Biochemist: The target is a HicB family antitoxin of a type II toxin-antitoxin system from Pirellulaceae, possibly just one domain: MSYYVIIETDQGYTIAGVREGSNAETAAQEAGGVLIDDARYHTLEQALNVLSAMPSPFPSKAMG

The starting binder is a nanobody: QVQLVESGGGLVQAGGSLRLSCAASGRTDRIKYVGWFRQAPGKERDIVAAIMSPNGNTYYADSVKGRFTISRDNAKNTVYLQMNSLKPEDTAVYYCNALVRRPGSGEEYDSWGQGTQVTVSS

The two are predicted to dock like this:
């Protein structure tokens, strides 16, 4: 993989790997999601760390 | 300070299912995520799936999407990998991994289990 991106799917946030010669939009579409921003992560470990800090895909706050 | 113990591996025919368990003990409140990795003979250790402790978001490698499901039982501090539609290519030692934040400093380290063998016969 040349880099990784965070995407949003029906199941929540996740990571898509972008193969060399491809692009982030294609990787997101193939993984069944949409890009949340322009950030690109060099390693899967970096992307996992970021994913661990993402909110729940549905609002967890009713009042908050 | 986090210990991980895998279980549930074994021998299964192609098309079968197994459920792996990763029981965590120690400072489990410091776990950022738990991942399953696998290593076949002569190959590099590859990620299979991961689950984020605080938010429940998950990640799956392309080779297992739709066949494997990662989940967590917070009351038991245990992460599961349900493996369905197993193929001979899934044969490997499966390792549980946790990324752990040290108290105070916030430094991160990996904790690894000892591994459990999964063998899928044709």
């Amino acid at each position: 993989m040349s880099y990784y991106v965070i995407i949003e799917t029906d199941q929540g946030y996740t990571i898509a790997g972008v193969r060399e010669g491809s692009n982030a939009e294609t990787a997101a579409q193939e993984a069944g999601g949409v890009l949340i921003d322009d950030a690109r992560y060099h390693t899967l470990e970096q992307a996992l760390n970021v994913l661990s800090a993402m909110p729940s895909p549905f609002p967890s706050k009713a009042m908050g | 300070q986090v210990q991980l113990v895998e279980s549930g591996g074994g021998l299964v025919q192609a098309g079968g299912s197994l459920r792996l368990s990763c029981a965590a003990s120690g400072r489990t409140d410091r776990i950022k995520y738990v991942g399953w990795f696998r290593q076949a003979p002569g190959k590099e250790r590859d990620i299979v799936a991961a689950i984020m402790s605080p938010n429940g978001n998950t990640y799956y490698a392309d080779s297992v999407k739709g066949r494997f499901t990662i989940s967590r039982d917070n009351a038991k501090n245990t992460v599961y990998l349900q493996m369905n539609s197993l193929k001979p290519e899934d044969t490997a030692v499966y390792y549980c991994n946790a990324l752990v934040r040290r108290p105070g400093s916030g430094e991160e380290y990996d904790s690894w289990g000892q591994g459990t063998q999964v063998t899928v016969s044709s």

Numbering each chain sequentially, without an antibody scheme, how does it sit?

Structural biologist: Every structure and binding outcome here is a computer prediction, with nothing measured. In CDR2, the nanobody's Met52, Asn55, Asn57, Thr58 and Tyr59 meet a target strand, Tyr13 to Ile15, along with the helix spanning Leu44 to Ala53 and the loop after it. Its Tyr33 rests on target Leu48, and its framework Ile47 on target Leu44. Lys32 in CDR1 and Glu108 in CDR3 hydrogen-bond to target Asn49.

Biochemist: Does R30S disrupt the binder's association with the target?

Structural biologist: No, predicted association is essentially unaffected. Neither arginine nor serine at this CDR1 position keeps a steady hold on the target. Nearby, binder Lys32 picks up packing against target Ser52, to no evident benefit. The starting design remains the incumbent, our best so far.

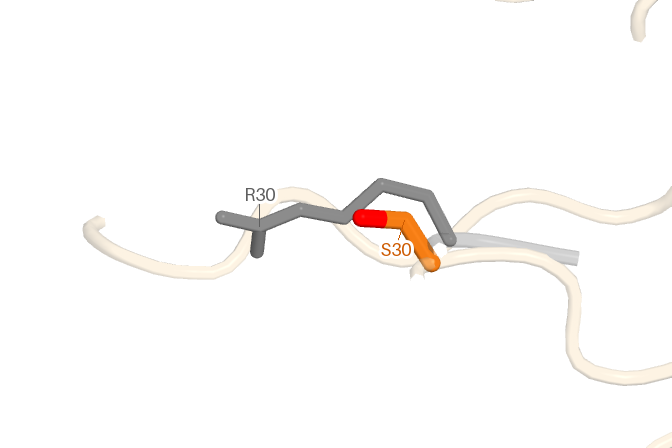
R30S, with the old side chain gray and the new one orange; target residues, blue in close-ups, are too distant to appear. In every panel, a dashed line is a polar contact in that particular model; the discussion ignores those that don't recur across predictions.

Biochemist: Should I expect N57Y+T58I+Y59S to leave binding intact, or change it?

Structural biologist: Expect a change, much for the worse; the mutant cannot be placed reliably. Binder Asn57 hydrogen-bonds to the backbone of target Tyr13 and Pro55, which a bulky tyrosine is unlikely to reproduce. Serine is probably too small to cover target Ile15 and Leu44 as Tyr59 does. Binder Thr58 bonds to target Thr14 through its own backbone, so its side chain's role is less clear. No one replacement can be singled out.

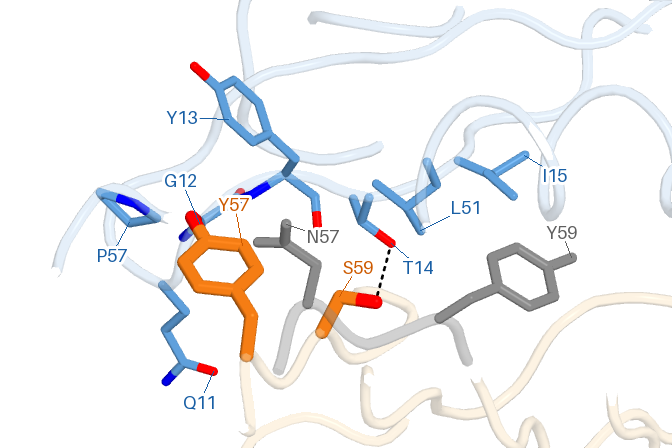
N57Y and Y59S near target Tyr13, Thr14, Ile15, Leu51 and Pro57.

Biochemist: Tell me whether the A50L mutant gains or loses affinity.

Structural biologist: It loses a great deal of predicted affinity, and no convincing pose emerges. Ala50 in CDR2 only grazes target Leu48. Leucine might seem a good hydrophobic partner, but I infer there is too little room for it between the two proteins.

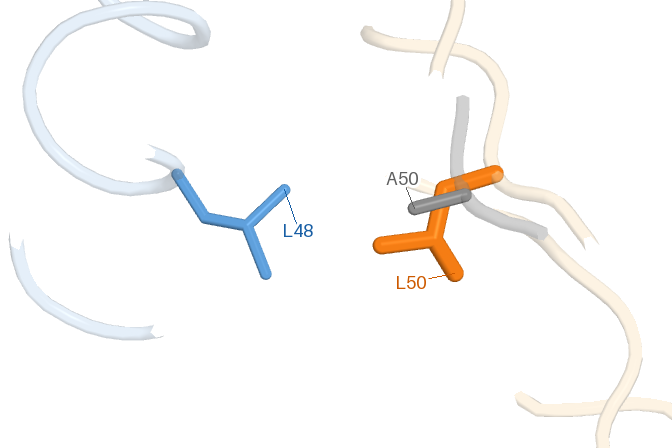
A50L beside target Leu48.

Biochemist: What does P54A do to binding?

Structural biologist: It strengthens predicted binding, and this mutant becomes the incumbent. Pro54 in CDR2 brushes target Ser52, while alanine brushes both that residue and target Ser56. Such light contacts explain little. Removing the proline ring may let the loop settle better around neighboring Asn55, which bonds to the target's backbone.

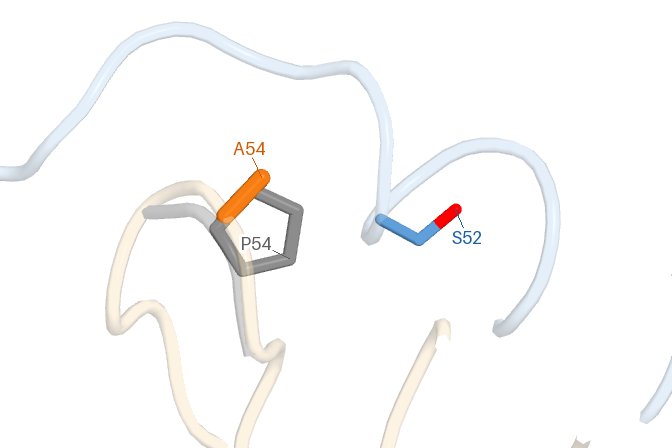
P54A beside target Ser52.

Biochemist: Would Y59L be considered an affinity-maturing change?

Structural biologist: No, it sharply erodes predicted affinity, leaving no dependable pose. Binder Tyr59 lies against target Ile15 and Leu44, bridging strand and helix. Leucine is hydrophobic too, but shorter and branched, so this patch seems to need the reach or flat face of a ring.

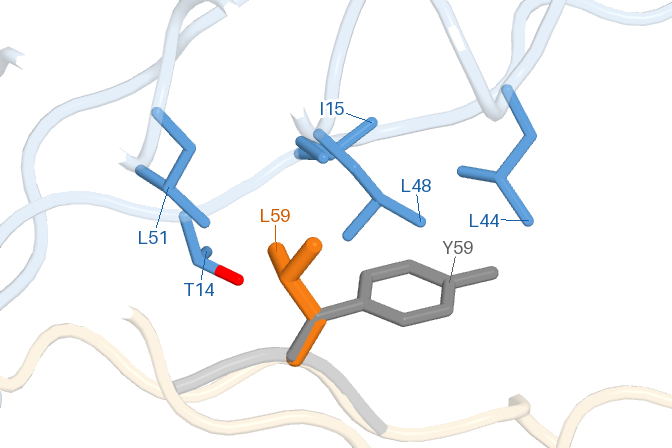
Y59L, laid onto the incumbent's pose, near target Ile15, Leu44, Leu48 and Leu51.

Biochemist: Does Y33V disrupt the association?

Structural biologist: Yes, predicted association is severely disrupted, and the binder has no well-defined placement. Tyr33 in CDR1 presses against target Leu48 on the helix. Valine probably falls short of that leucine, leaving a hydrophobic surface poorly covered.

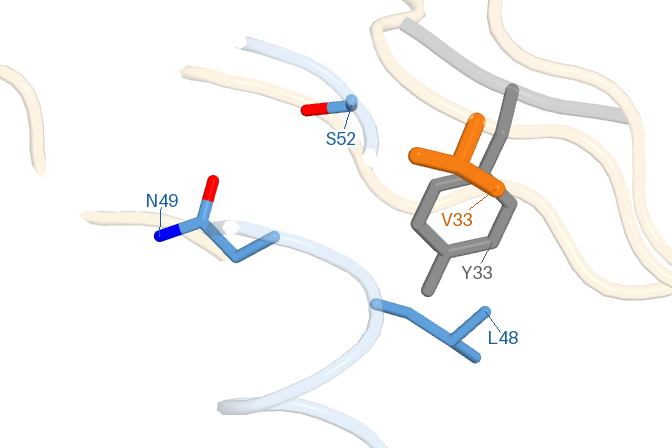
Y33V near target Leu48, Asn49 and Ser52.

Biochemist: Should I expect M52S+G56S+T58S to preserve binding, or change it?

Structural biologist: Expect it to become far worse, with no trustworthy pose. Binder Met52 nestles against target Leu51 and Ser52, and a small, polar serine would offer little of that packing. Binder Gly56 skims target Pro57, where a side chain may crowd the loop. Serine at 58 could in principle keep the backbone bond to target Thr14. Losing methionine is a plausible cause, but it isn't isolated.

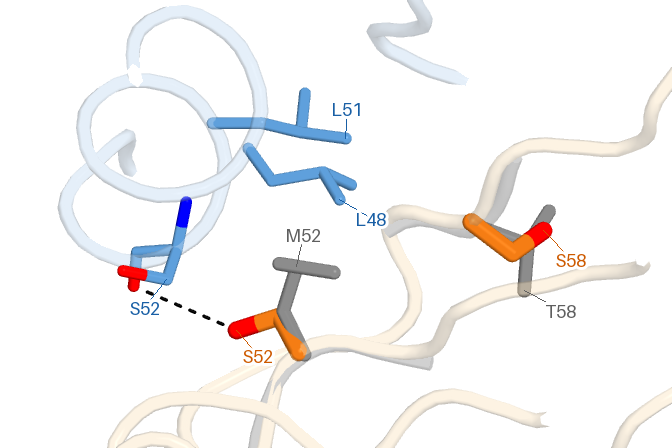
M52S and T58S, with target Leu48, Leu51 and Ser52.

Biochemist: Does the A50H+G56V+N57F mutant gain or lose affinity?

Structural biologist: It is predicted to lose heavily, and its position on the target is unresolved. All three replacements add bulk to CDR2, where Ala50 lies just off target Leu48 and Gly56 just off target Pro57. Binder Asn57 packs against target Tyr13, Leu51 and Pro57 while bonding to the target's backbone, and a phenylalanine side chain cannot make those bonds. Crowding, lost bonds or both could be responsible.

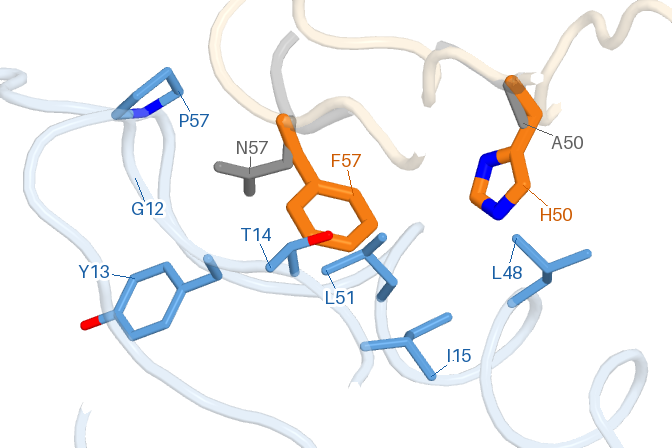
N57F and A50H, laid onto the incumbent's pose, near target Tyr13, Ile15, Leu48, Leu51 and Pro57.

Biochemist: What does Y59A do to binding?

Structural biologist: It greatly weakens predicted binding, with no credible pose. A methyl group can hardly replace the ring that covers target Ile15 and Leu44. Together with the leucine result, this suggests that nonpolar character alone is insufficient at binder position 59.

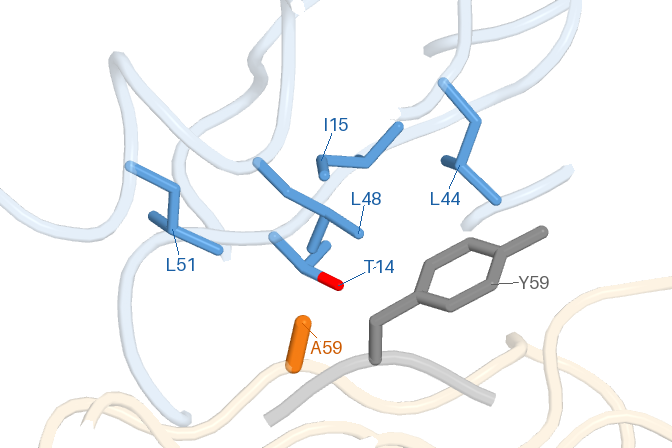
Y59A near target Ile15, Leu44, Leu48 and Leu51.

Biochemist: Would Y59F+L99R+E108L count as affinity maturation?

Structural biologist: No, predicted affinity falls steeply, and the binder shifts on the target. Its Phe59 keeps the packing on target Ile15 and Leu44 and adds Leu48. In CDR3, Leu99 only skims target Asn49, whereas Arg99 hydrogen-bonds to target Ser52. Leu108 trades the glutamate's bond to target Asn49 for packing on target Ser52 and Ala53.

Elsewhere, binder Tyr33 gains a bond to target Asn49 and packing on Ser52, and binder Phe37 meets target Glu45. But binder Lys32 loses its bond to target Asn49, binder Met52 leaves target Ser52, and binder Asn55 releases the backbone of target Leu51. The new contacts apparently don't compensate, though I can't blame any one replacement.

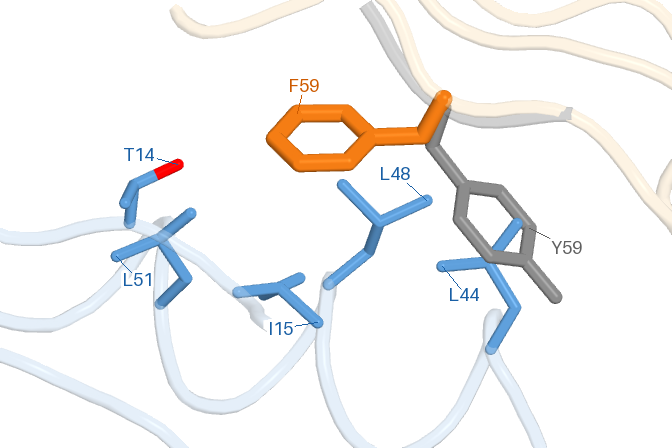
Y59F, with the old binder laid onto the new pose, near target Ile15, Leu44, Leu48 and Leu51.

Biochemist: Does A54S+N55D+G56L disrupt the association?

Structural biologist: Yes, drastically in the prediction, which finds no reliable arrangement. Binder Asn55 hydrogen-bonds to the backbone of target Leu51, Ser52 and Met54 at the helix end, and also engages target Ser56. Exposed carbonyls there would suit an amide donor, whereas aspartate cannot donate and brings a negative charge. That is my main suspicion, although serine and leucine also enlarge the lightly touching Ala54 and Gly56 on either side.

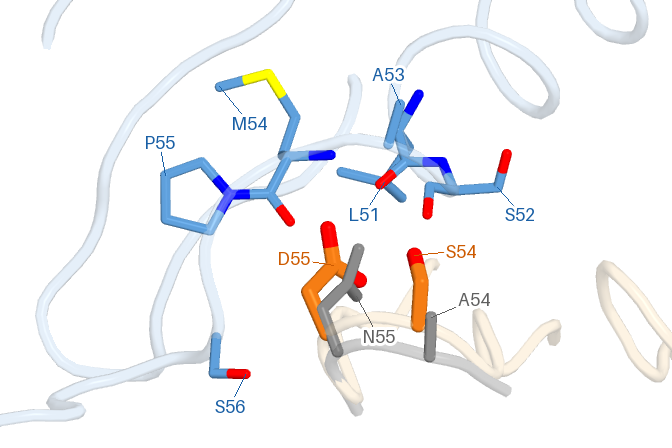
N55D and A54S, laid onto the incumbent's pose, near target Leu51 through Ser56.

Biochemist: Should I expect L99V to leave binding intact, or change it?

Structural biologist: Expect a change for the better. This mutant, which retains P54A, becomes the incumbent. Leu99 in CDR3 has only a glancing contact with target Asn49, and valine has no lasting contact at all, so the contacts don't explain the gain. Perhaps the shorter side chain helps the loop settle.

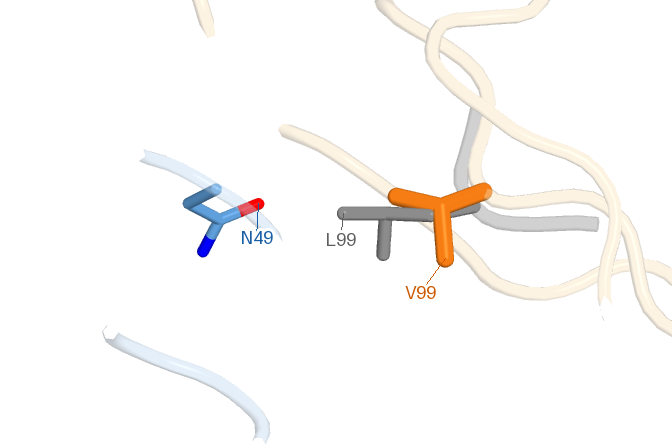
L99V near target Asn49.

Biochemist: Tell me whether K32N+T58I+Y59V gains or loses affinity.

Structural biologist: It loses much of its predicted affinity, and the pose becomes uncertain. Asparagine may be too short to keep binder Lys32's bond to target Asn49. Isoleucine alters the residue whose backbone pairs with target Thr14, and valine removes the ring from target Ile15 and Leu44. The last fits the single replacements at 59, but the others may contribute.

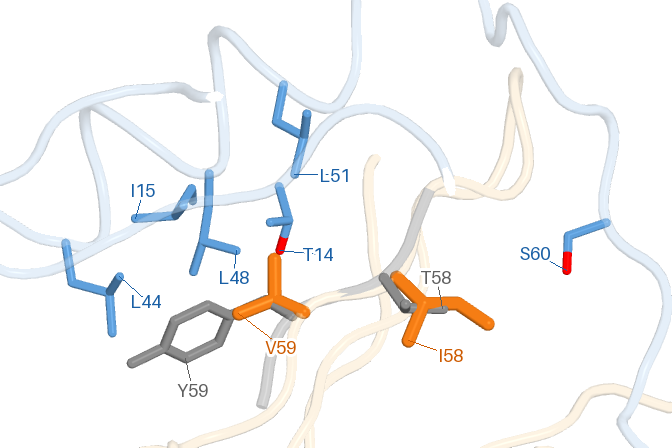
Y59V and T58I near target Thr14, Ile15, Leu44 and Leu48.

Biochemist: What does T58I+Y59H+E108M do to binding?

Structural biologist: It weakens modelled binding markedly, with no secure pose. Histidine keeps a ring at 59, but a smaller, more polar one that probably suits target Ile15 and Leu44 less well. Binder Thr58, backbone-bonded to target Thr14, changes again, and methionine replaces binder Glu108, which in this incumbent only brushes target Asn49. Their effects can't be separated.

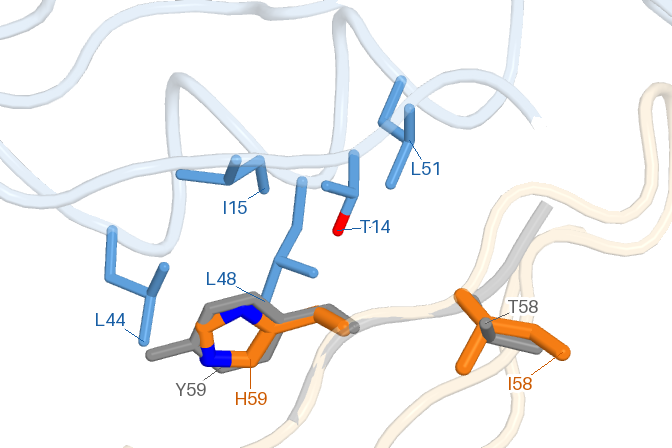
Y59H and T58I, laid onto the incumbent's pose, near target Thr14, Ile15, Leu44 and Leu48.

Biochemist: Would R30S+R101Q+S105T be considered affinity-maturing?

Structural biologist: Yes, it matures predicted affinity, and all three replacements join the incumbent. Position 30 in CDR1 and positions 101 and 105 in CDR3 have no persistent target contact before or after, so contacts offer no explanation. Two positive charges go, which might alter loop behavior or long-range electrostatics. R30S alone was neutral in the starting design, and none of the three can claim the credit.

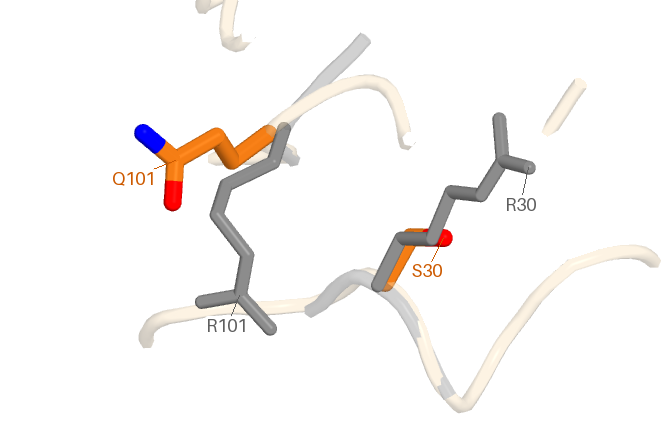
R30S and R101Q, with no target residue close enough to be drawn.

Biochemist: Does E108V disrupt the association?

Structural biologist: Yes, predicted association suffers badly, and no firm pose remains. Binder Glu108 makes only slight contact with target Asn49 in the incumbent, which hardly accounts for so large a loss. Its carboxylate may support CDR3's shape or suit the polar surroundings. Leucine and methionine here also accompanied large losses, though alongside other replacements.

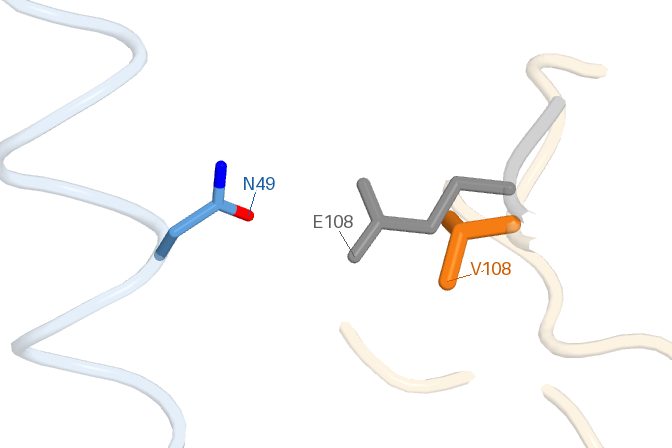
E108V, laid onto the incumbent's pose, near target Asn49.

Biochemist: Which design comes out best overall?

Structural biologist: The one carrying R30S+P54A+L99V+R101Q+S105T, with a confidently modelled interface and far better predicted binding than the start. Its sequence is: QVQLVESGGGLVQAGGSLRLSCAASGRTDSIKYVGWFRQAPGKERDIVAAIMSANGNTYYADSVKGRFTISRDNAKNTVYLQMNSLKPEDTAVYYCNAVVQRPGTGEEYDSWGQGTQVTVSS

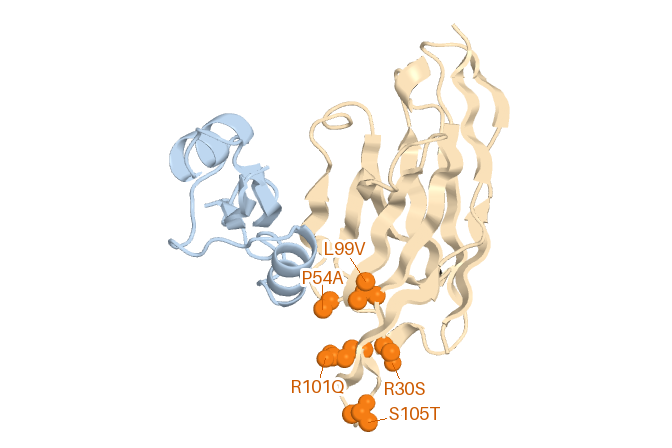
The final complex, with the target pale blue, the binder pale orange and side chains that differ from the start as orange spheres.

Biochemist: So what does this target want from a binder?

Structural biologist: The predictions favor aromatic cover for its hydrophobic face, with binder Tyr59 over target Ile15 and Leu44, and binder Tyr33 over target Leu48. Binder Ile47 and Met52 add nonpolar packing on target Leu44 and Leu51, respectively. The modelled interface also uses asparagine amides at binder positions 55 and 57 to bond to the target's backbone, Thr58's backbone to pair with target Thr14, and Lys32 to reach target Asn49. Lys32, Met52, Asn55, Asn57 and Thr58 change only in combinations, and Ile47 never does, so their individual importance is less certain.

The predictions disfavor smaller aliphatic residues in place of either tyrosine, extra bulk at binder position 50 and possibly 56, and hydrophobic replacements for Glu108. What they favor is keeping the central contacts and making modest changes around them, such as alanine at 54, valine at 99, and Ser30, Gln101 and Thr105 taken together.